Fitting an antibody to the helices of an HPt domain

A helical surface that mixes nonpolar side chains with charged ones poses a chemical problem: a binder must shield the first kind from water while leaving the second either solvated or suitably paired. Our target, an HPt domain-containing protein from Hyphomicrobiales, presents such a surface, and our binder is an antibody Fv.

The target sequence: MALPQQASMAFALPGGETSKPSRKRPIDLVHLTRETFGNRALETEILSLFSRQICTIVDRLGQANVDERVRLAKSLKGSARAVGAFRVADIAESIEQSPGNAKLVNELRPEIIDVRDYIAAITR

The starting heavy and light chains: VH: QVQLVQSGAEVKKPGSSVKVSCKASGYTFTKYAINWVRQAPGQGLEYLGIIRPRNGRTNYNEKFKGRVTITADKSTSTAYMELSSLRSEDTAVYYCARSHELKAFAWLAVGVWGQGTMVTVSS VL: DVVMTQSPLSLPVTLGQPASISCRSSQSLDGRNGNDYFYWFQQRPGQSPRRLIYQALFRYSGVPDRFSGSGSGTDFTLKISRVEAEDVGVYYCMQNYQSPLTFGQGTKLEIK

Computed backbone of the complex, before any changes:
Amino acid sequence: MALPQQASMAFALPGGETSKPSRKRPIDLVHLTRETFGNRALETEILSLFSRQICTIVDRLGQANVDERVRLAKSLKGSARAVGAFRVADIAESIEQSPGNAKLVNELRPEIIDVRDYIAAITR
Amino acid sequence: QVQLVQSGAEVKKPGSSVKVSCKASGYTFTKYAINWVRQAPGQGLEYLGIIRPRNGRTNYNEKFKGRVTITADKSTSTAYMELSSLRSEDTAVYYCARSHELKAFAWLAVGVWGQGTMVTVSS
Amino acid sequence: DVVMTQSPLSLPVTLGQPASISCRSSQSLDGRNGNDYFYWFQQRPGQSPRRLIYQALFRYSGVPDRFSGSGSGTDFTLKISRVEAEDVGVYYCMQNYQSPLTFGQGTKLEIK
Repeated sequence: MALPQQASMAFALPGGETSKPSRKRPIDLVHLTRETFGNRALETEILSLFSRQICTIVDRLGQANVDERVRLAKSLKGSARAVGAFRVADIAESIEQSPGNAKLVNELRPEIIDVRDYIAAITR
Repeated sequence: QVQLVQSGAEVKKPGSSVKVSCKASGYTFTKYAINWVRQAPGQGLEYLGIIRPRNGRTNYNEKFKGRVTITADKSTSTAYMELSSLRSEDTAVYYCARSHELKAFAWLAVGVWGQGTMVTVSS
Repeated sequence: DVVMTQSPLSLPVTLGQPASISCRSSQSLDGRNGNDYFYWFQQRPGQSPRRLIYQALFRYSGVPDRFSGSGSGTDFTLKISRVEAEDVGVYYCMQNYQSPLTFGQGTKLEIK
């Protein structure tokens, strides 16, 4: 595992107020640290599993019928929100609402790549 | 390395009790839960219950409530499962397994399992 | 309790051939967030159970690509595209939708 200094940034939040969701980076690490109560080993495991999950979903979305796209999009939206991948969650929500729009799946692919690369960088 | 190491095999008589230990290493013991599951010879897996070492809270499968007691010792990072009033049907391999406590991630399933402890109940 | 019913209970397979295992739950395992609280485990001879698939669909780290999960709600399937000798063992489905956790009866996969 990479050095865990990124997750320790949770201590930098002033005043004890909860932060609002951020879309600045592929994953809002402040959100993830809050959801895991600062358990860095668990954050790393969650990130690893999420990285594999999003690749599986994108691959299945490319072959899915409309009903399956809705289920996969809903699953992706839920997992992405839990992890703090809010850009991915937004696109997943759009796919859930417009499952016949193939352009949304194409928009998802570069975001998936960004998330996967980001996770790899912060867990080295 | 995350490990759960269990105590050795036991042979018991009907009506007695058994206490199986599960020593955790390689992680912060109080940040995870410990589950107990058993497997009778030639049978499937059966859930016994869970303990949260941080606060000692337990939840038992109702089938075993009254006979099973699960405890944890934070100072030794060890969980225990005690089953009383043993019957021949309690002959099984007993496993401990670590799980996450996070509601947001739908409990990603028990991941790390102990090696199992054979408990044989015979006259 | 949620009852998990597997079929078949015994599955002899020729090396290199596909295998398919079904699991049906007595009630829907669909979560509010679209994830099913359904999992597959593998237990090789003489070993502890090992996790394979979470949320019905997704492989854990270290699980070969030949394993795939599908299904939703009450009907779930584990497939092995090409069975290898190391795949011998018992496969269990599990639900974590409702306490207590419950498992299927197991499917014993063996080489013909």

Residues are numbered sequentially along each chain, and those labelled heavy or light belong to the binder. All structures and outcomes are computed, and no experiment backs them. Each round makes one mutation in the reference, the best design so far.

Round 1 makes heavy L102V in CDR-H3, where the leucine rests against target T36, F37 and L42. With this mutation, the binder is predicted to bind about as before, so the start remains the reference. Valine reaches only F37, but heavy F105 picks up target L32 and T36, which may offset the loss.

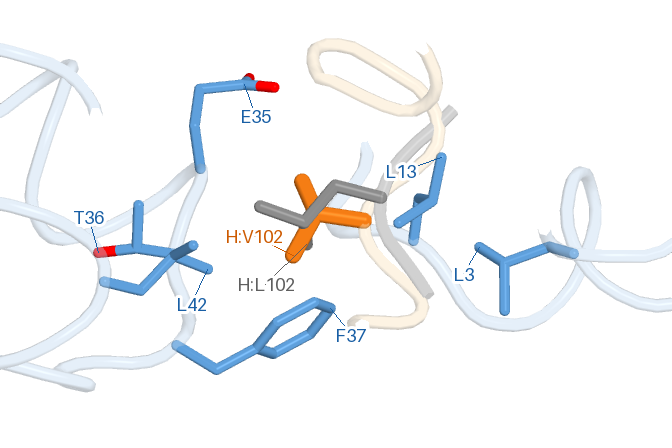
Heavy L102V, with the old binder laid onto the new pose, the old side chain gray, the new one orange, and target L3, L13, E35, T36, F37 and L42 blue. Throughout, dashed lines are the polar contacts of just the one model drawn; the description keeps to bonds found in a majority of the models.

Round 2 makes light D30L in CDR-L1, replacing an aspartate with no lasting target contact. In predicted binding, the variant is improved, and it becomes the reference. The leucine lies against target R71, as does light S72. Arginine has a hydrocarbon stalk beneath its charged tip, which probably gives leucine a suitable surface.

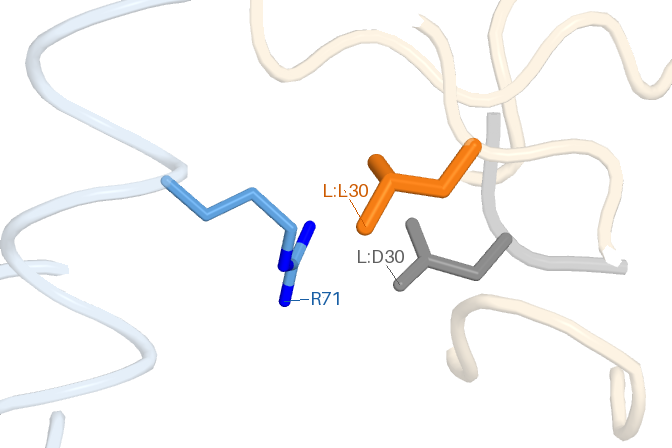
Light D30L beside target R71.

For round 3, consider heavy K103Y, at a CDR-H3 lysine that does not consistently touch the target. Relative to the reference, predicted affinity is sharply lowered. The tyrosine meets target Q6, A7 and M9, the pose shifts, and target Q53 trades its hydrogen bond with light Y54 for one with light Q55. The added contacts apparently fail to pay for the rearrangement.

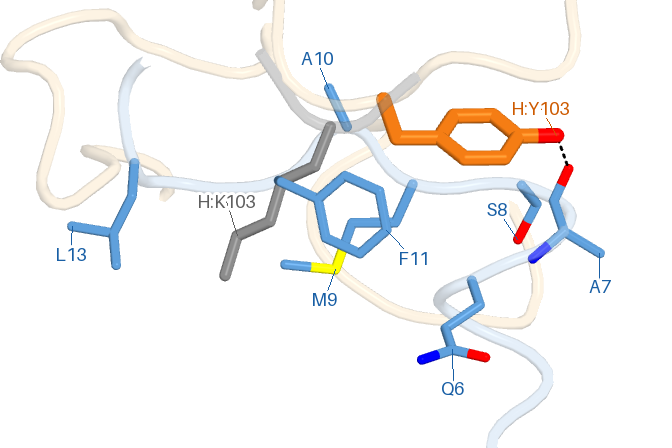
Heavy K103Y with target Q6 through F11 and L13.

Round 4 changes the same unengaged lysine by heavy K103L. With leucine here, the binder is expected to bind far less avidly. Leucine finds no partner, yet the pose shifts and light Y54 again loses target Q53. Both replacements remove a positive charge, so the lysine may support the pose indirectly, though its contacts do not show how.

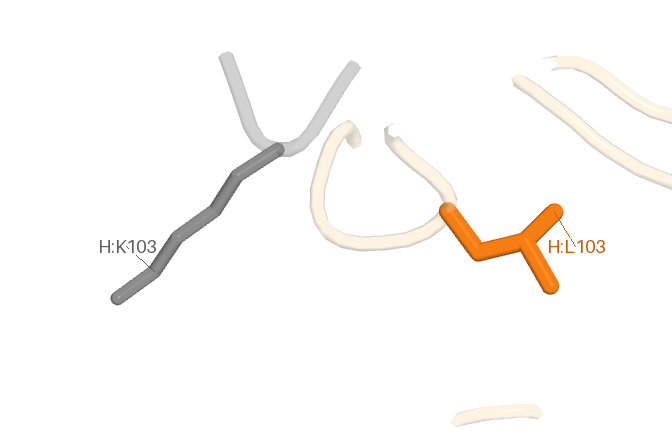
Heavy K103L, with the old binder laid onto the new pose and no target residue close enough to draw.

Round 5 makes light Y60N in CDR-L2, where the tyrosine grazes target L49. Modelled binding is impaired, and the tyrosine stays. Asparagine only brushes target L49 and R52, while the pose shifts and heavy H100 leaves target L42. The ring may help seat the binder more than its slight contact suggests.

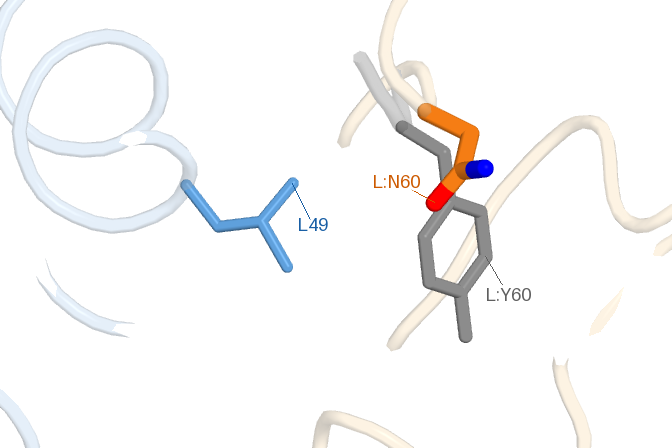
Light Y60N beside target L49.

In round 6, take light R59Q, which replaces a CDR-L2 arginine lying near the like charge of target R52. Predicted affinity is raised, and this variant becomes the reference. Glutamine settles against R52 and, in a shifted pose, the backbones of light Y60 and V63 hydrogen bond to that arginine. Heavy L108 also gains target E45. Relief of repulsion probably helps, together with the fit of a neutral polar side chain.

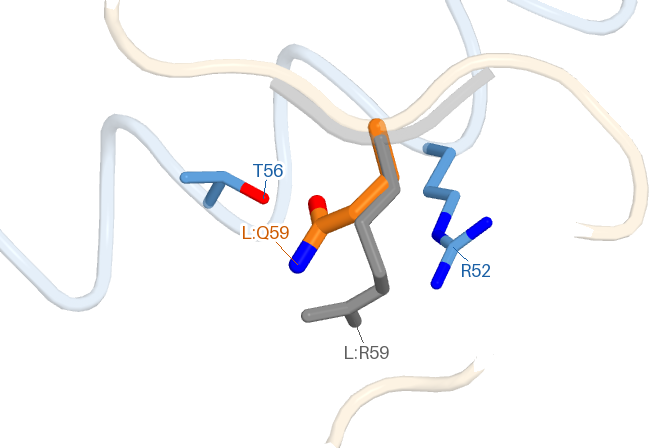
Light R59Q with target R52 and T56.

Round 7 makes heavy K31R in CDR-H1, where the lysine leans on target N39. With arginine, the binder is expected to hold the target much as before, and the reference stands. Arginine keeps N39 and hydrogen bonds to the backbone of target F37. Such a bond may gain little if it merely replaces one to water.

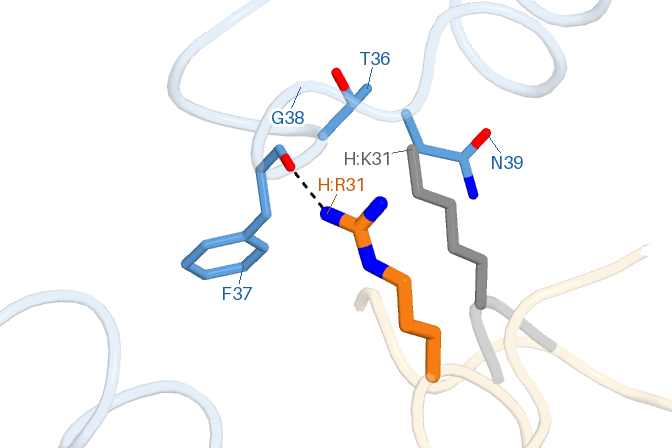
Heavy K31R with target T36, F37, G38 and N39.

Round 8 makes light Y54L, at a framework tyrosine that lies against target L49 and hydrogen bonds to its backbone. Predicted binding is severely impaired. Leucine still touches L49, but its side chain cannot hydrogen bond. The pose shifts, heavy W107 loses target I46, and light Y60 loses its bond to target R52. The ring, its hydroxyl or both probably help align the wider interface.

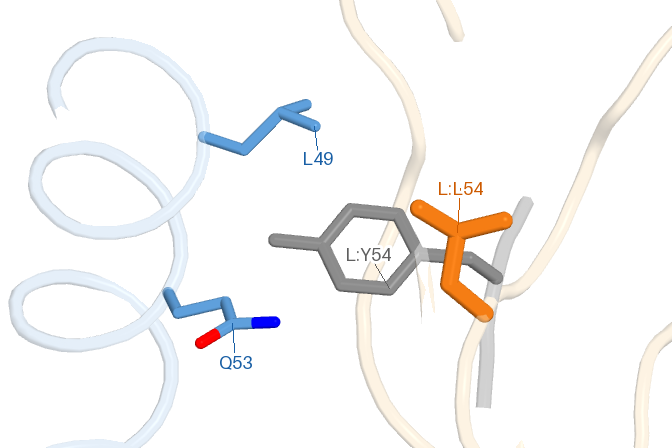
Light Y54L with target L49 and Q53.

For round 9, consider light Y97V in CDR-L3, where the tyrosine has no regular target partner. Computed affinity is neither appreciably raised nor lowered, and the mutation is set aside. Valine has no partner either, which likely explains the indifference.

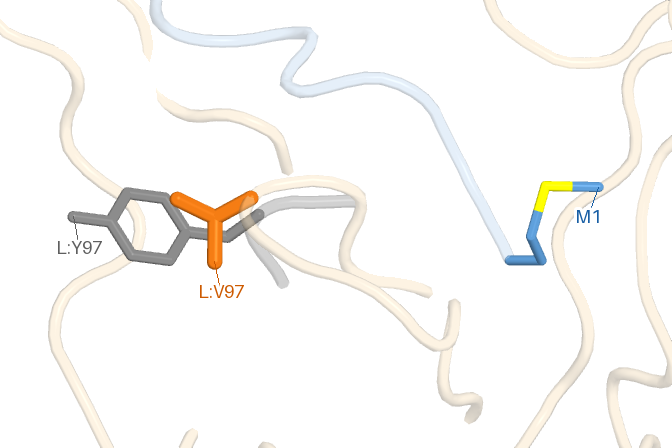
Light Y97V near target M1.

Round 10 makes light Q59D, replacing the glutamine that rests on target R52. With aspartate, the binder is predicted to bind far less avidly. One might expect a salt bridge, but the aspartate makes no stable contact and the binder adopts a different pose. Charge alone therefore seems a poor guide here: glutamine's greater reach or its neutrality may be what fits.

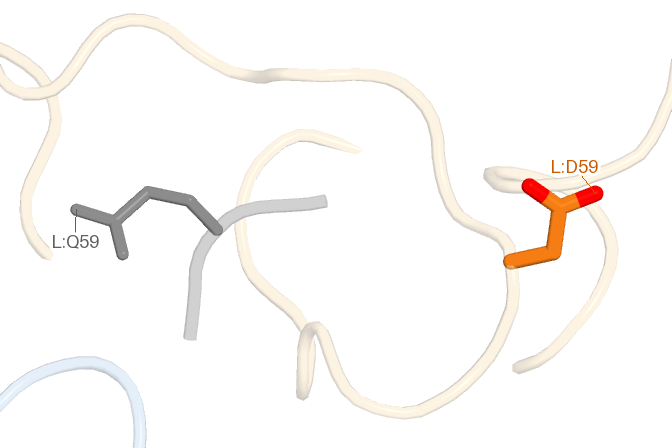
Light Q59D, with the old binder laid onto the new pose and no target residue close enough to draw.

Round 11 makes light R32A in CDR-L1, where the arginine skims target K74. In predicted binding, the variant is essentially unchanged, so the arginine stays. Alanine skims K74 too. The two positive charges are probably too loosely associated for removing one to matter.

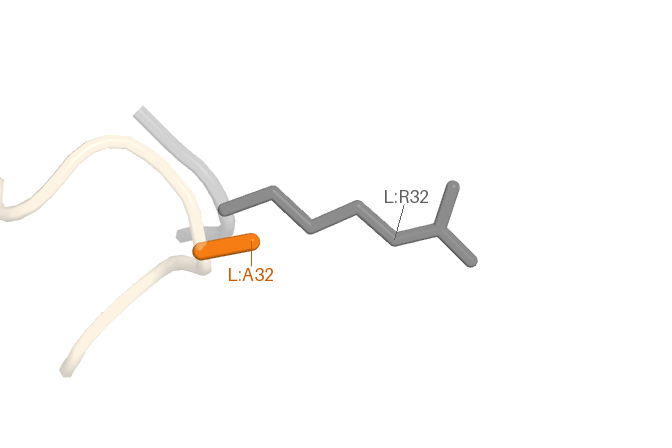
Light R32A, with no target residue close enough to draw.

In round 12, take heavy A104K, at a CDR-H3 alanine in faint contact with target E35 and A82. Predicted affinity stays about level with the reference, which is retained. Lysine lies along E35 and forms a salt bridge with it. The cost of desolvating the charges and ordering a flexible side chain may cancel the attraction.

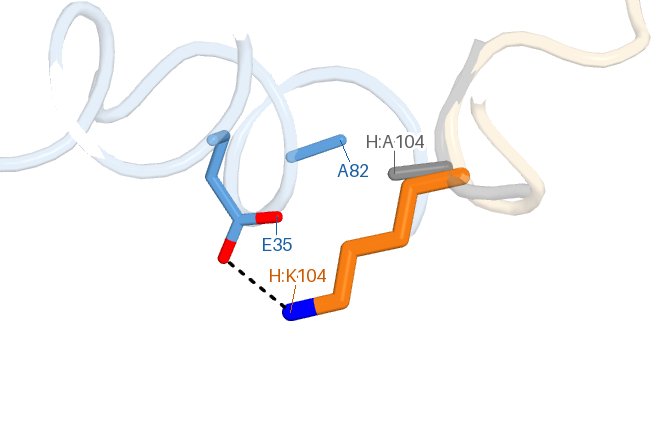
Heavy A104K with target E35 and A82.

Round 13 makes heavy V110F, at a CDR-H3 valine without sustained target contact. With phenylalanine, the binder is predicted to bind more avidly, and it becomes the reference. The new ring makes no sustained contact either, while heavy W107 loses target I46 and light Y54 loses its packing and hydrogen bond with target L49. These contacts do not explain the gain, although an effect on the loop's own shape is possible.

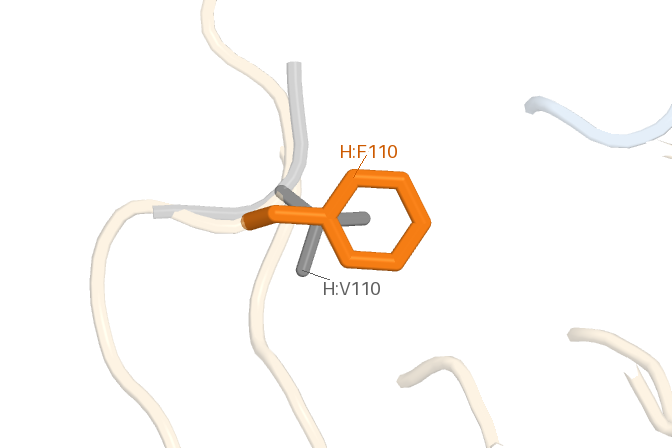
Heavy V110F, with no target residue close enough to draw.

Round 14 makes light S99R, at a CDR-L3 serine that does not reliably meet the target. Modelled binding is about unchanged, and the serine stays. The pose shifts, but arginine finds no partner, so its bulk and charge are presumably accommodated in solvent.

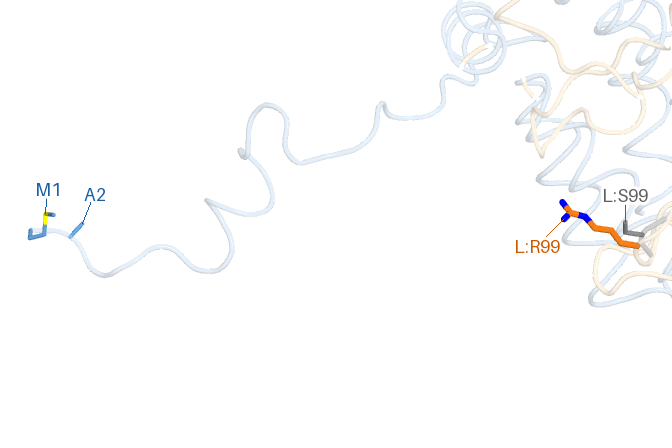
Light S99R near target M1 and A2.

For round 15, consider heavy L108K, at a CDR-H3 leucine nestled against target L42, E45 and I46. Relative to the reference, predicted affinity is greatly lowered. The variant cannot be placed reliably on the target, so its contacts are unknown. A likely cause is the cost of burying a charge against L42 and I46, even with the acidic E45 nearby.

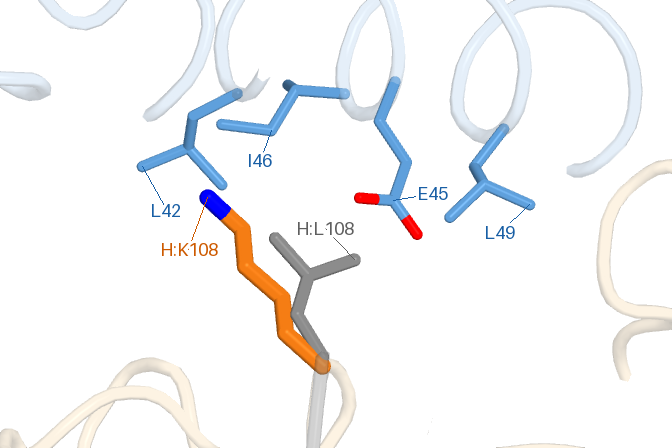
Heavy L108K, laid onto the earlier design's pose, with target L42, E45, I46 and L49.

Round 16 makes light L101I in CDR-L3, where the leucine lacks a steady partner on the target. With isoleucine, the binder is expected to bind much as before, and the reference stands. Isoleucine also lacks a partner, so exchanging these isomers probably goes unnoticed at the interface.

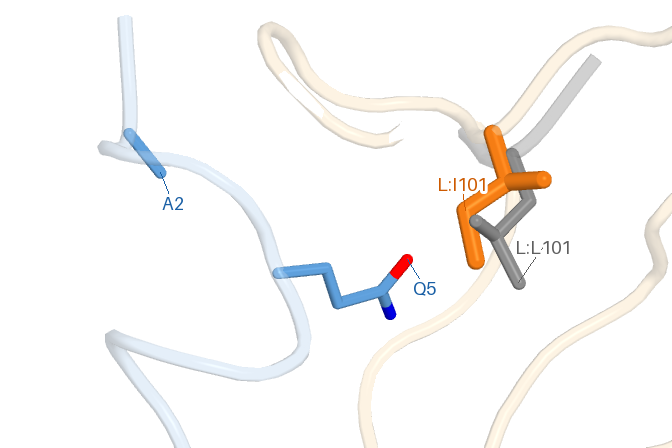
Light L101I near target A2 and Q5.

Round 17 makes heavy I50V in CDR-H2, where the isoleucine just reaches target P4. In predicted binding, the variant is about unchanged, and it is not kept. Valine loses that touch, while heavy N59 gains packing and a hydrogen bond with target M1, and heavy F110 meets target L3. Contacts with this presumably mobile terminus may be worth little.

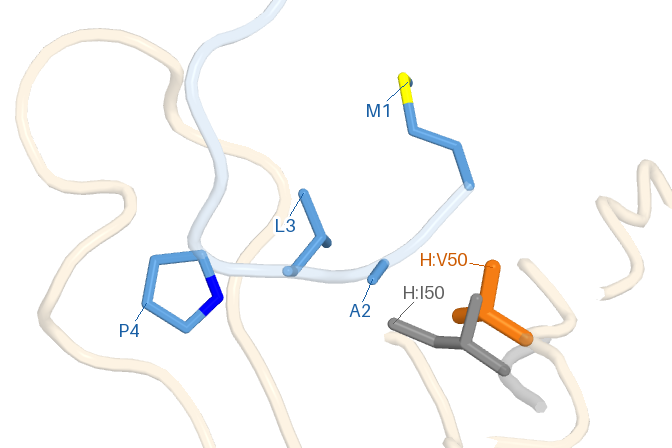
Heavy I50V with target M1, A2, L3 and P4.

The best design overall is the reference from round 13. It carries light D30L, light R59Q and heavy V110F, and its predicted binding is far better than that of the start.

Its sequences: VH: QVQLVQSGAEVKKPGSSVKVSCKASGYTFTKYAINWVRQAPGQGLEYLGIIRPRNGRTNYNEKFKGRVTITADKSTSTAYMELSSLRSEDTAVYYCARSHELKAFAWLAFGVWGQGTMVTVSS VL: DVVMTQSPLSLPVTLGQPASISCRSSQSLLGRNGNDYFYWFQQRPGQSPRRLIYQALFQYSGVPDRFSGSGSGTDFTLKISRVEAEDVGVYYCMQNYQSPLTFGQGTKLEIK

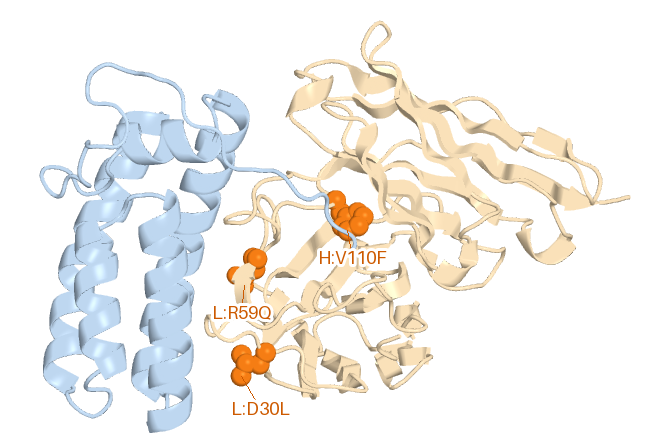
The whole final complex, with the target pale blue, the binder pale orange and the side chains that differ from the start as orange spheres.

What does this target want? The predictions favor nonpolar CDR-H3 side chains over its hydrophobic surface: heavy L102 on target T36, F37 and L42, heavy F105 on target I46, A82 and V83, heavy W107 on target L49, and heavy L108 on target L42, E45 and I46. Valine is tolerated at heavy 102, whereas lysine at heavy 108 is strongly disfavored. They also favor lysine at heavy 103 and phenylalanine at heavy 110, although neither shows a steady target contact in the best design.

On the light chain, the predictions favor leucine at 30 against target R71, neutral glutamine at 59 against target R52, and tyrosines at 54 and 60, the former hydrogen bonding to target Q53 in the final model. Light F58 covers target Q53, T56 and I57, and salt bridges join light R51 to target E45 and light D65 to target R52, though no round tests these. The predictions argue against arginine or aspartate at light 59, against trading those tyrosines for the smaller residues tried, and against assuming that an extra hydrogen bond or salt bridge must help.